Substitutions in a nanobody directed at a RelE/ParE family toxin

The target was a type II toxin-antitoxin system toxin of the RelE/ParE family, from Acetobacterium wieringae, and the binder was a 122-residue nanobody, numbered here sequentially along its chain. All structures and binding outcomes below came from computation, not experiment.

Target: MYKIEFYCDQNGKEPVLQYLEELACKNDKDSRIKLNKIRDYMKILKEHGTRAGEPYVKHIEGEIWELRPLRDRILFVGWDGNRFIWSYVKI

Starting design: QVQLQESGGGLVQAGGSLRLSCAASGTISSHSITGWYRQAPGKERELVAGILSYGSTNYADSVKGRFTISRDNAKNTVYLQMNSLKPEDTAVYYCAVKEFDRELLELDYDYWGQGTQVTVSS

A model of the two together, with the target as the first chain:
Amino acid sequence: MYKIEFYCDQNGKEPVLQYLEELACKNDKDSRIKLNKIRDYMKILKEHGTRAGEPYVKHIEGEIWELRPLRDRILFVGWDGNRFIWSYVKI
Amino acid sequence: QVQLQESGGGLVQAGGSLRLSCAASGTISSHSITGWYRQAPGKERELVAGILSYGSTNYADSVKGRFTISRDNAKNTVYLQMNSLKPEDTAVYYCAVKEFDRELLELDYDYWGQGTQVTVSS
């Protein structure tokens, strides 16, 4: 089972985590749907890694992958064969 | 453990302003989200404004442009500046500190204040 970690920049900010916190805090119908889907896809990635394939993940370039829950795009990279680092949210 | 104390509520005429304060005692996690919620008679409690650990804010549509949430980390206090108040803003206002569980991707509702009444007369 893989571990999911969140990229933390030089200033201590975690862009993906911040996006997830915003969805949870707003908690309107749209935000709940998005967050539930992201949770589902996180479980799939933890269990199967990038072998989950489309529609869950897509290879972009090199070690960079994209998680594709609904319209959200979360860029992530593989790390040491055991971890995925969720780095950026494309909106 | 975190204890929350709201202040600044009261009676104000429509078009007026109030500033609510939420002073926290104890240690607050660096990943805590602080929010103001309100509950009007006969209605469900709703989020009014939230401030995230990194300073990002969000607002209910009904208060955008009129209310401003801010935080003074040195005083461990979160404020809600309420301008252009309307009778429909009448409610009990609650401060809450919530922690985001990064494993489950959900908010835990750990701490609530007792509430402060805001009454806006026409």

The starting design sat against a mostly helical face of the toxin. Its CDR1 and CDR2 loops and framework Leu47 covered the area around target Glu21, Glu22 and Cys25, with CDR2 extending to Lys13, Glu14 and Gln18. CDR3 lay across target Leu17, Leu20, Ala24, Arg39 and Met42, with salt bridges from binder Arg102 to Glu14 and from binder Glu103 to Lys46. Each round was built on and compared with the best design so far, called the reference.

Round 1 made L105V in CDR3, where the leucine packed against target Leu20, Arg39 and Met42 and hydrogen-bonded to Arg39 through its backbone. Predicted affinity was about the same, so the reference stayed. Valine kept the packing and added Leu35 but lost the hydrogen bond, suggesting that a smaller hydrophobic residue could serve here.

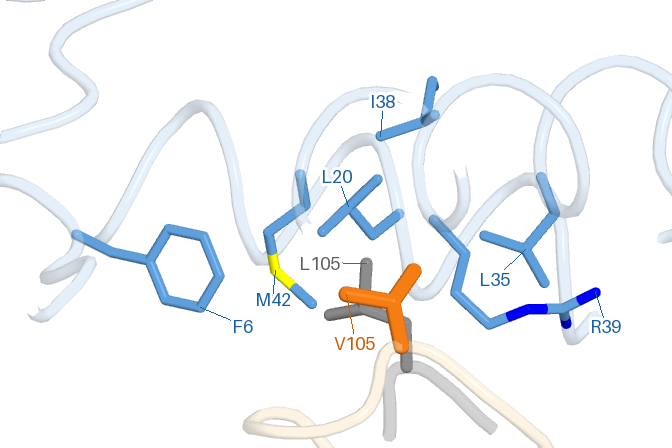
L105V beside target Leu20, Leu35, Arg39 and Met42, with the old side chain gray, the new one orange and target residues blue. Throughout, dashed lines are the polar contacts of just the one model drawn; a bond that most other predictions lack is treated as absent in the text.

Round 2 tried E106S, replacing a CDR3 glutamate that only grazed target Arg39. The variant scored level with the reference and was not adopted. Serine was just as peripheral, so the acid had probably contributed little.

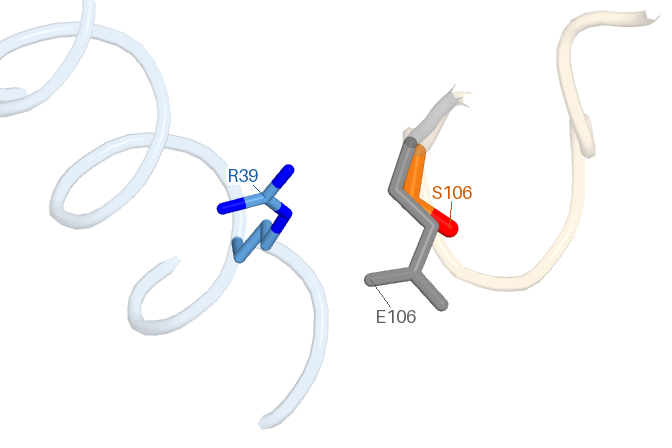
E106S near target Arg39.

Round 3 combined L52H and Y54D in CDR2. Leu52 had rested on target Glu21, Glu22 and Cys25, while Tyr54 lay against Lys13 and Gln18 and hydrogen-bonded to Glu14. The modelled interaction got stronger, and the pair became part of the reference. His52 packed against Gln18 and Glu21 and hydrogen-bonded to Glu21, while Asp54 lightly brushed Gly12, Lys13 and Gln18. Framework Tyr37 also gained a hydrogen bond to the target's Cys25 backbone. Polar side chains may suit this polar patch, though neither substitution was tested alone.

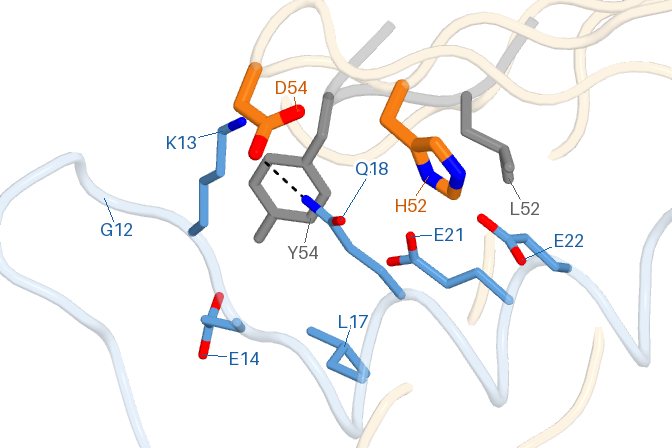
L52H and Y54D with target Lys13, Gln18, Glu21 and Glu22.

Round 4 paired L104V with L107N in CDR3. Leu104 had little contact with target Arg39, whereas Leu107 packed on Ala24. The combination was computed to be unfavorable and was dropped. Val104 stayed marginal and Asn107 scarcely reached Ala24, making lost nonpolar cover over the alanine a plausible cause.

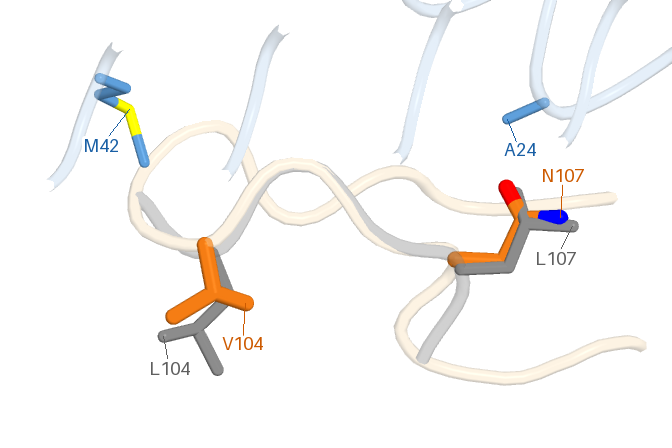
L104V and L107N with target Ala24 and Met42.

Round 5 introduced F100K at the CDR3 phenylalanine that lay against target Leu17, Leu20, Glu21 and Ala24. Predicted affinity was far lower, and the variant, which could not be placed reliably, was rejected. Lysine probably could not replace a broad ring on this largely nonpolar surface, even with Glu21 nearby.

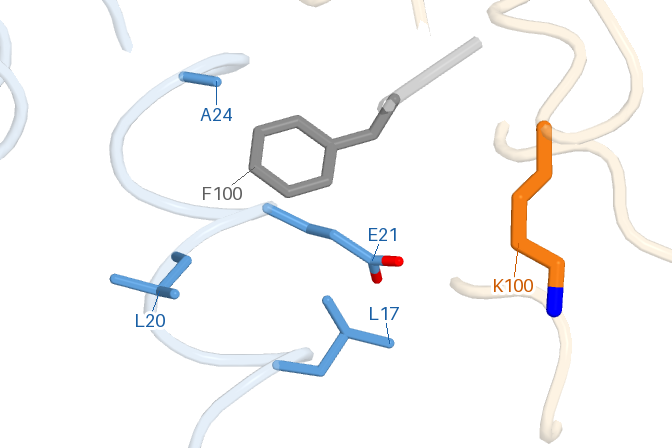
F100K laid onto the earlier pose, with target Leu17, Leu20, Glu21 and Ala24.

In round 6, D54N replaced the aspartate at the edge of target Gly12, Lys13 and Gln18. It scored below the reference, and aspartate was retained. Asn54 only skimmed Gln18 and Glu22, and both the Tyr37 hydrogen bond and the packing of His52 on Gln18 disappeared. Since the two side chains are similar in shape, the negative charge may have helped position CDR2, perhaps through attraction to Lys13.

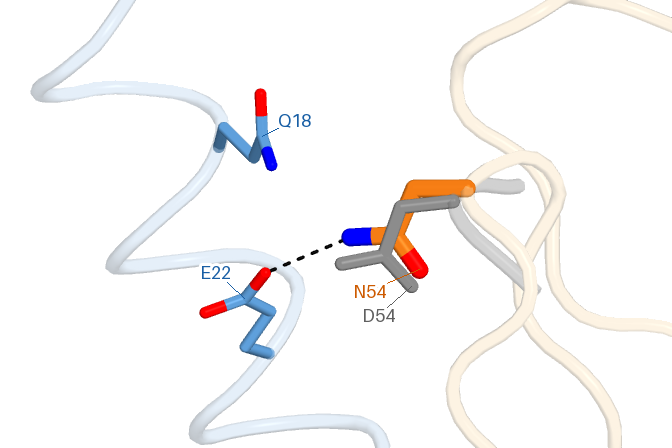
D54N with target Gln18 and Glu22, the old binder laid onto the new pose.

Round 7 brought L104N, L105V and L107R together. These leucines had, respectively, grazed target Arg39, packed among Leu20, Arg39 and Met42, and covered Ala24. The set was predicted to impair binding severely and was discarded, with no dependable pose to inspect. L105V alone had been tolerated in the starting design, so suspicion fell on the other substitutions or their combined effect.

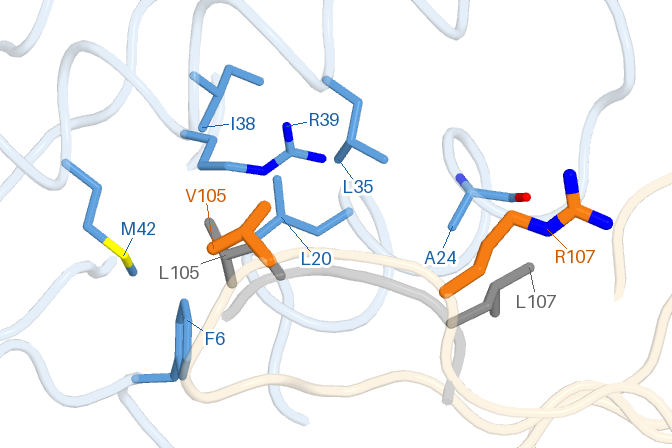
L105V and L107R with target Leu20, Ala24, Arg39 and Met42.

Round 8 tested L105E, again at the leucine contacting target Leu20, Arg39 and Met42. The modelled interaction became much weaker, and leucine stayed. No convincing pose emerged. Although Arg39 offered an opposite charge, burying a carboxylate beside Leu20 and Met42 probably cost more than a salt bridge could repay.

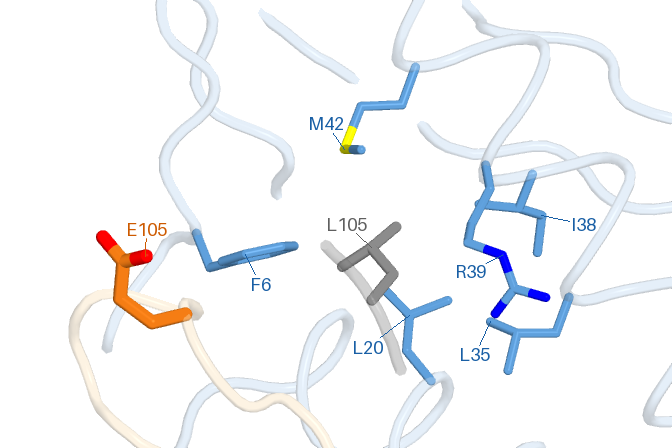
L105E laid onto the earlier pose, with target Leu20, Arg39 and Met42.

Round 9 made S56N and N58S in CDR2, along with L107K. In the reference, Ser56 hydrogen-bonded to target Gln18, Asn58 leaned on Glu22 and Leu107 on Ala24. The variant scored far below the reference and was set aside. Its placement was too uncertain to assign blame, though both the serine's hydrogen bond and the leucine's packing were at stake.

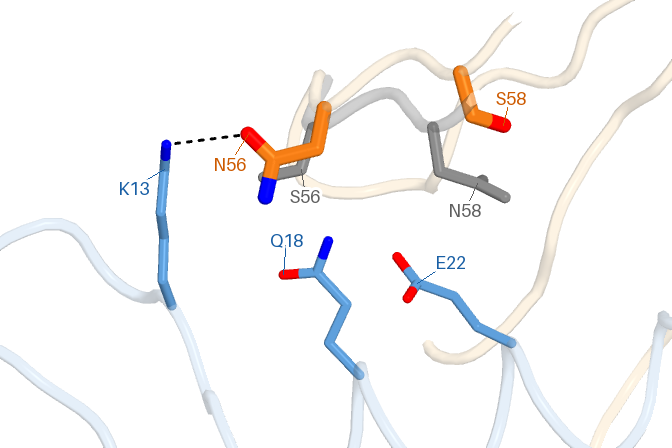
S56N and N58S with target Lys13, Gln18 and Glu22.

Round 10 combined N58F, K98H and L105G. Asn58 had contacted target Glu22, CDR3 Lys98 had contacted Cys25, and Leu105 had sat among Leu20, Arg39 and Met42. Predicted affinity hardly moved, and the reference stood. Phe58 packed on Glu22 and Cys25, while His98 and Gly105 made only faint contact. Binder Glu106 gained a salt bridge to Arg39, and the Glu103 backbone a hydrogen bond to Lys46. These gains may have offset the missing leucine side chain.

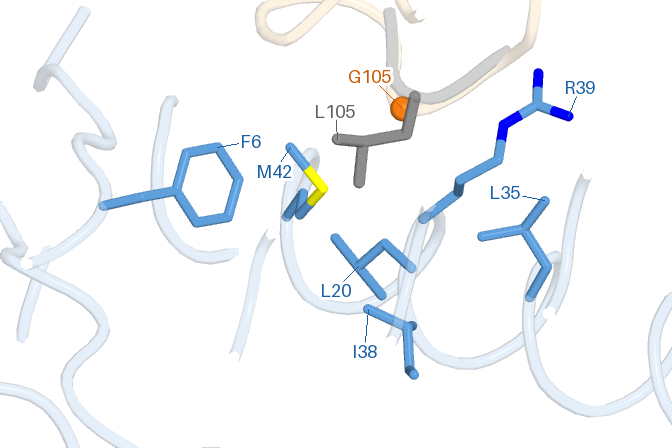
L105G with target Leu20, Leu35, Arg39 and Met42.

Round 11 tried S56T, F100W and R102Q. Ser56 had bonded to target Gln18, Phe100 had covered the patch around Leu20, and Arg102 had packed on Phe6 and Leu17 while pairing with Glu14. The set was computed to be highly unfavorable and was not kept. No trustworthy pose resulted. Glutamine could not preserve the salt bridge and tryptophan may have been too bulky, but their effects could not be separated.

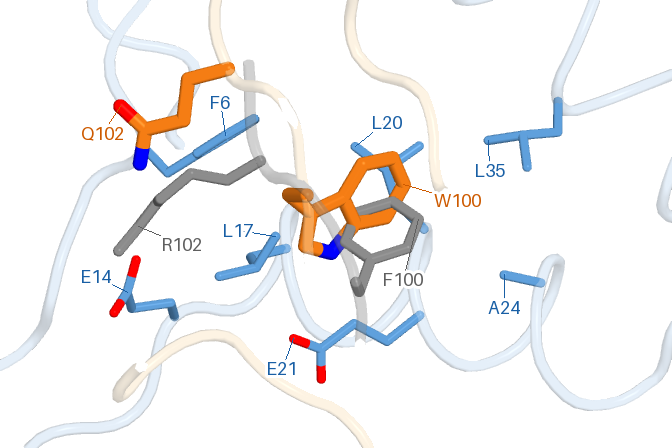
F100W and R102Q with target Phe6, Glu14, Leu17, Leu20 and Ala24.

Round 12 made H52K, S56D and F100R, replacing the histidine bonded to target Glu21, the serine bonded to Gln18 and the ring over Leu17, Leu20 and Ala24. Predicted affinity fell sharply, and the variant was abandoned without a well-defined pose. A positive charge at position 100 echoed round 5, although the CDR2 substitutions may also have contributed.

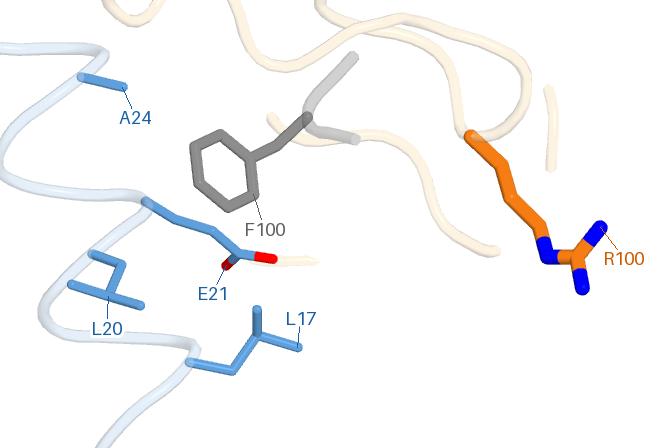
F100R laid onto the earlier pose, with target Leu17, Leu20, Glu21 and Ala24.

Round 13 grouped F100I, L104D and E106V. Phe100 had spanned target Leu17, Leu20, Glu21 and Ala24, while Leu104 and Glu106 sat at the fringe of Arg39. The modelled interaction weakened, leaving the reference in place. Ile100 packed only on Glu21 and Ala24, binder Arg102 lost Leu17, and the other new residues remained peripheral. Reduced coverage of the target leucines was a likely contributor.

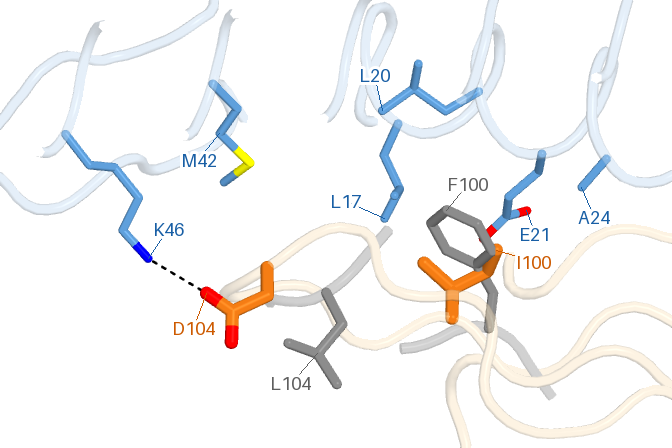
F100I and L104D with target Leu17, Leu20, Ala24, Met42 and Lys46.

Round 14 applied S56K, L104P and L105V to the serine bonded to target Gln18, the leucine skirting Arg39 and the leucine packed against Leu20, Arg39 and Met42. The trio scored well below the reference, by a large margin, and was rejected. The binder could not be positioned with confidence. Proline may have distorted CDR3, or lysine may have been too long for the serine's place.

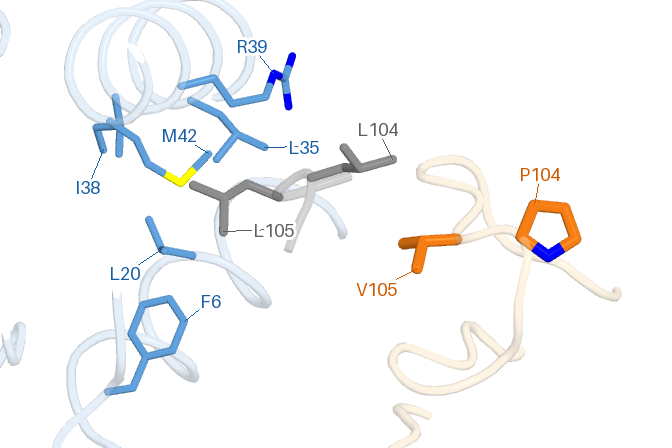
L104P and L105V laid onto the earlier pose, with target Leu20, Arg39 and Met42.

Round 15 made N58D, E103Q and L107N. Asn58 had packed on target Glu22, Glu103 had by now only slight contact with Met42 and Lys46, and Leu107 had covered Ala24. These were predicted to impair binding and were not carried forward. Asp58 put a negative charge beside Glu22, Gln103 only brushed Met42, and Asn107 again made little contact with Ala24. Repulsion and lost packing could each have played a part.

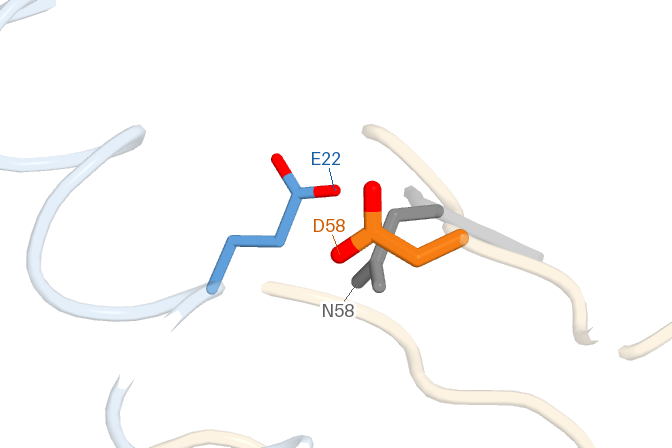
N58D next to target Glu22.

Round 16 tested E106R at the glutamate on the margin of target Arg39. Predicted affinity was higher, and this variant became the reference. Arg106 placed a positive charge close to Arg39, which would ordinarily be repulsive, so the contacts did not explain the gain.

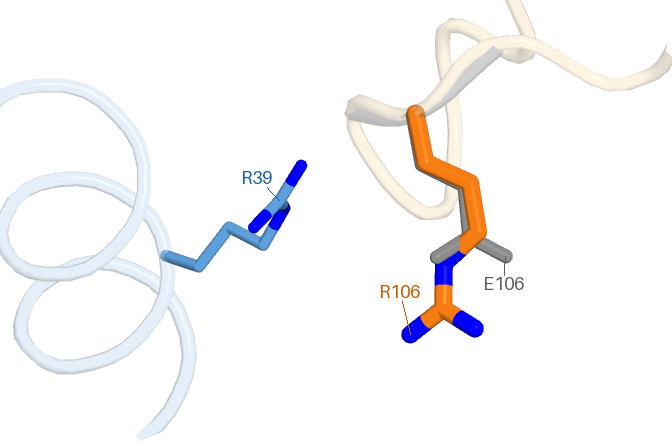
E106R next to target Arg39.

Round 17 combined N58F, L104T and D108S. In this reference, Asn58 only grazed target Glu22, Leu104 only grazed Arg39, and CDR3 Asp108 had no consistent target contact. The set was computed to be favorable, and all three entered the reference. Phe58 packed on Glu22 and Cys25, while Thr104 stayed marginal and Ser108 remained out of contact. Binder Asp54 gained a hydrogen bond to Gln18 and Arg106 packed against Arg39, although hydrogen bonds from His52 to Gln18 and from Ser53 to Glu21 were lost. The added aromatic packing was a plausible cause, but it was not isolated.

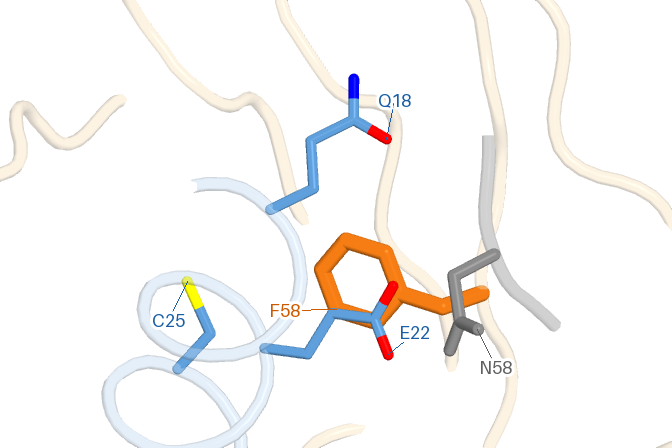
N58F with target Gln18, Glu22 and Cys25.

Round 18 paired D54N with L105G. Asp54 had hydrogen-bonded to target Gln18, and Leu105 still packed on Leu20, Arg39 and Met42. The variant scored below the reference and was dropped. Asn54 bonded to Gln18 and the Gly12 backbone, while Gly105 kept only its backbone bond to Arg39. Binder His52 lost its hold on Glu21, and Phe100 lost Leu17 while gaining Cys25. D54N had already been unfavorable alone, so the glycine's share was unclear.

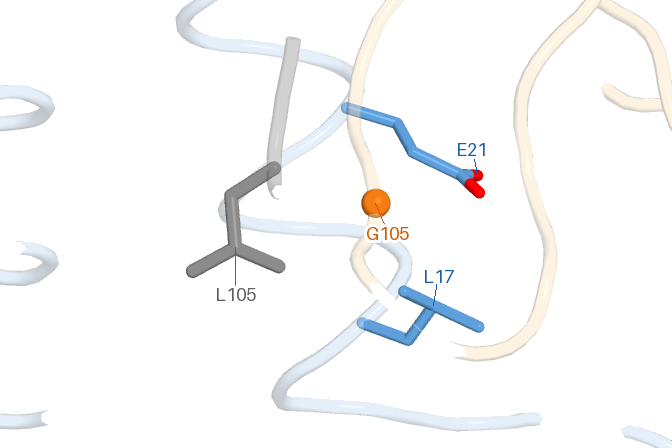
L105G with target Leu17 and Glu21, the old binder laid onto the new pose.

The best design overall came from round 17 and carried L52H, Y54D, N58F, L104T, E106R and D108S. Its predicted affinity was far higher than that of the starting design, and its interface was modelled with confidence.

Final design: QVQLQESGGGLVQAGGSLRLSCAASGTISSHSITGWYRQAPGKERELVAGIHSDGSTFYADSVKGRFTISRDNAKNTVYLQMNSLKPEDTAVYYCAVKEFDRETLRLSYDYWGQGTQVTVSS

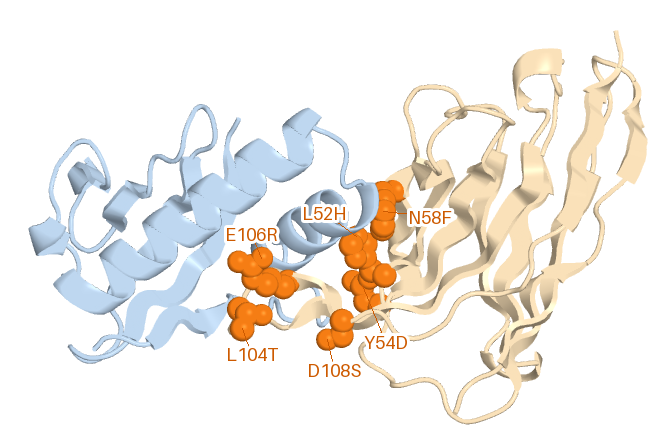
The final complex, with the target pale blue, the binder pale orange and side chains that differ from the start shown as orange spheres.

Against this target, the predictions favored nonpolar CDR3 side chains over the helical face: phenylalanine at binder position 100 on target Leu17, Leu20 and Ala24, leucine or possibly valine at 105 by Leu20 and Met42, and leucine at 107 on Ala24. Binder Arg102 supplied a salt bridge to Glu14, and arginine was preferred at 106 for unclear reasons. In CDR2, the favored arrangement put His52, Asp54 and Ser56 in hydrogen bonds with target Glu21 or Gln18, and Phe58 over Glu22 and Cys25, with binder Ile33 and Tyr37 also holding Cys25.

The clearest things to avoid were lysine at 100, glutamate at 105 and neutralizing Asp54. The predictions also disfavored every variant that replaced Ser56 or Leu107, or put an acid at 58, though those substitutions were only tested alongside others.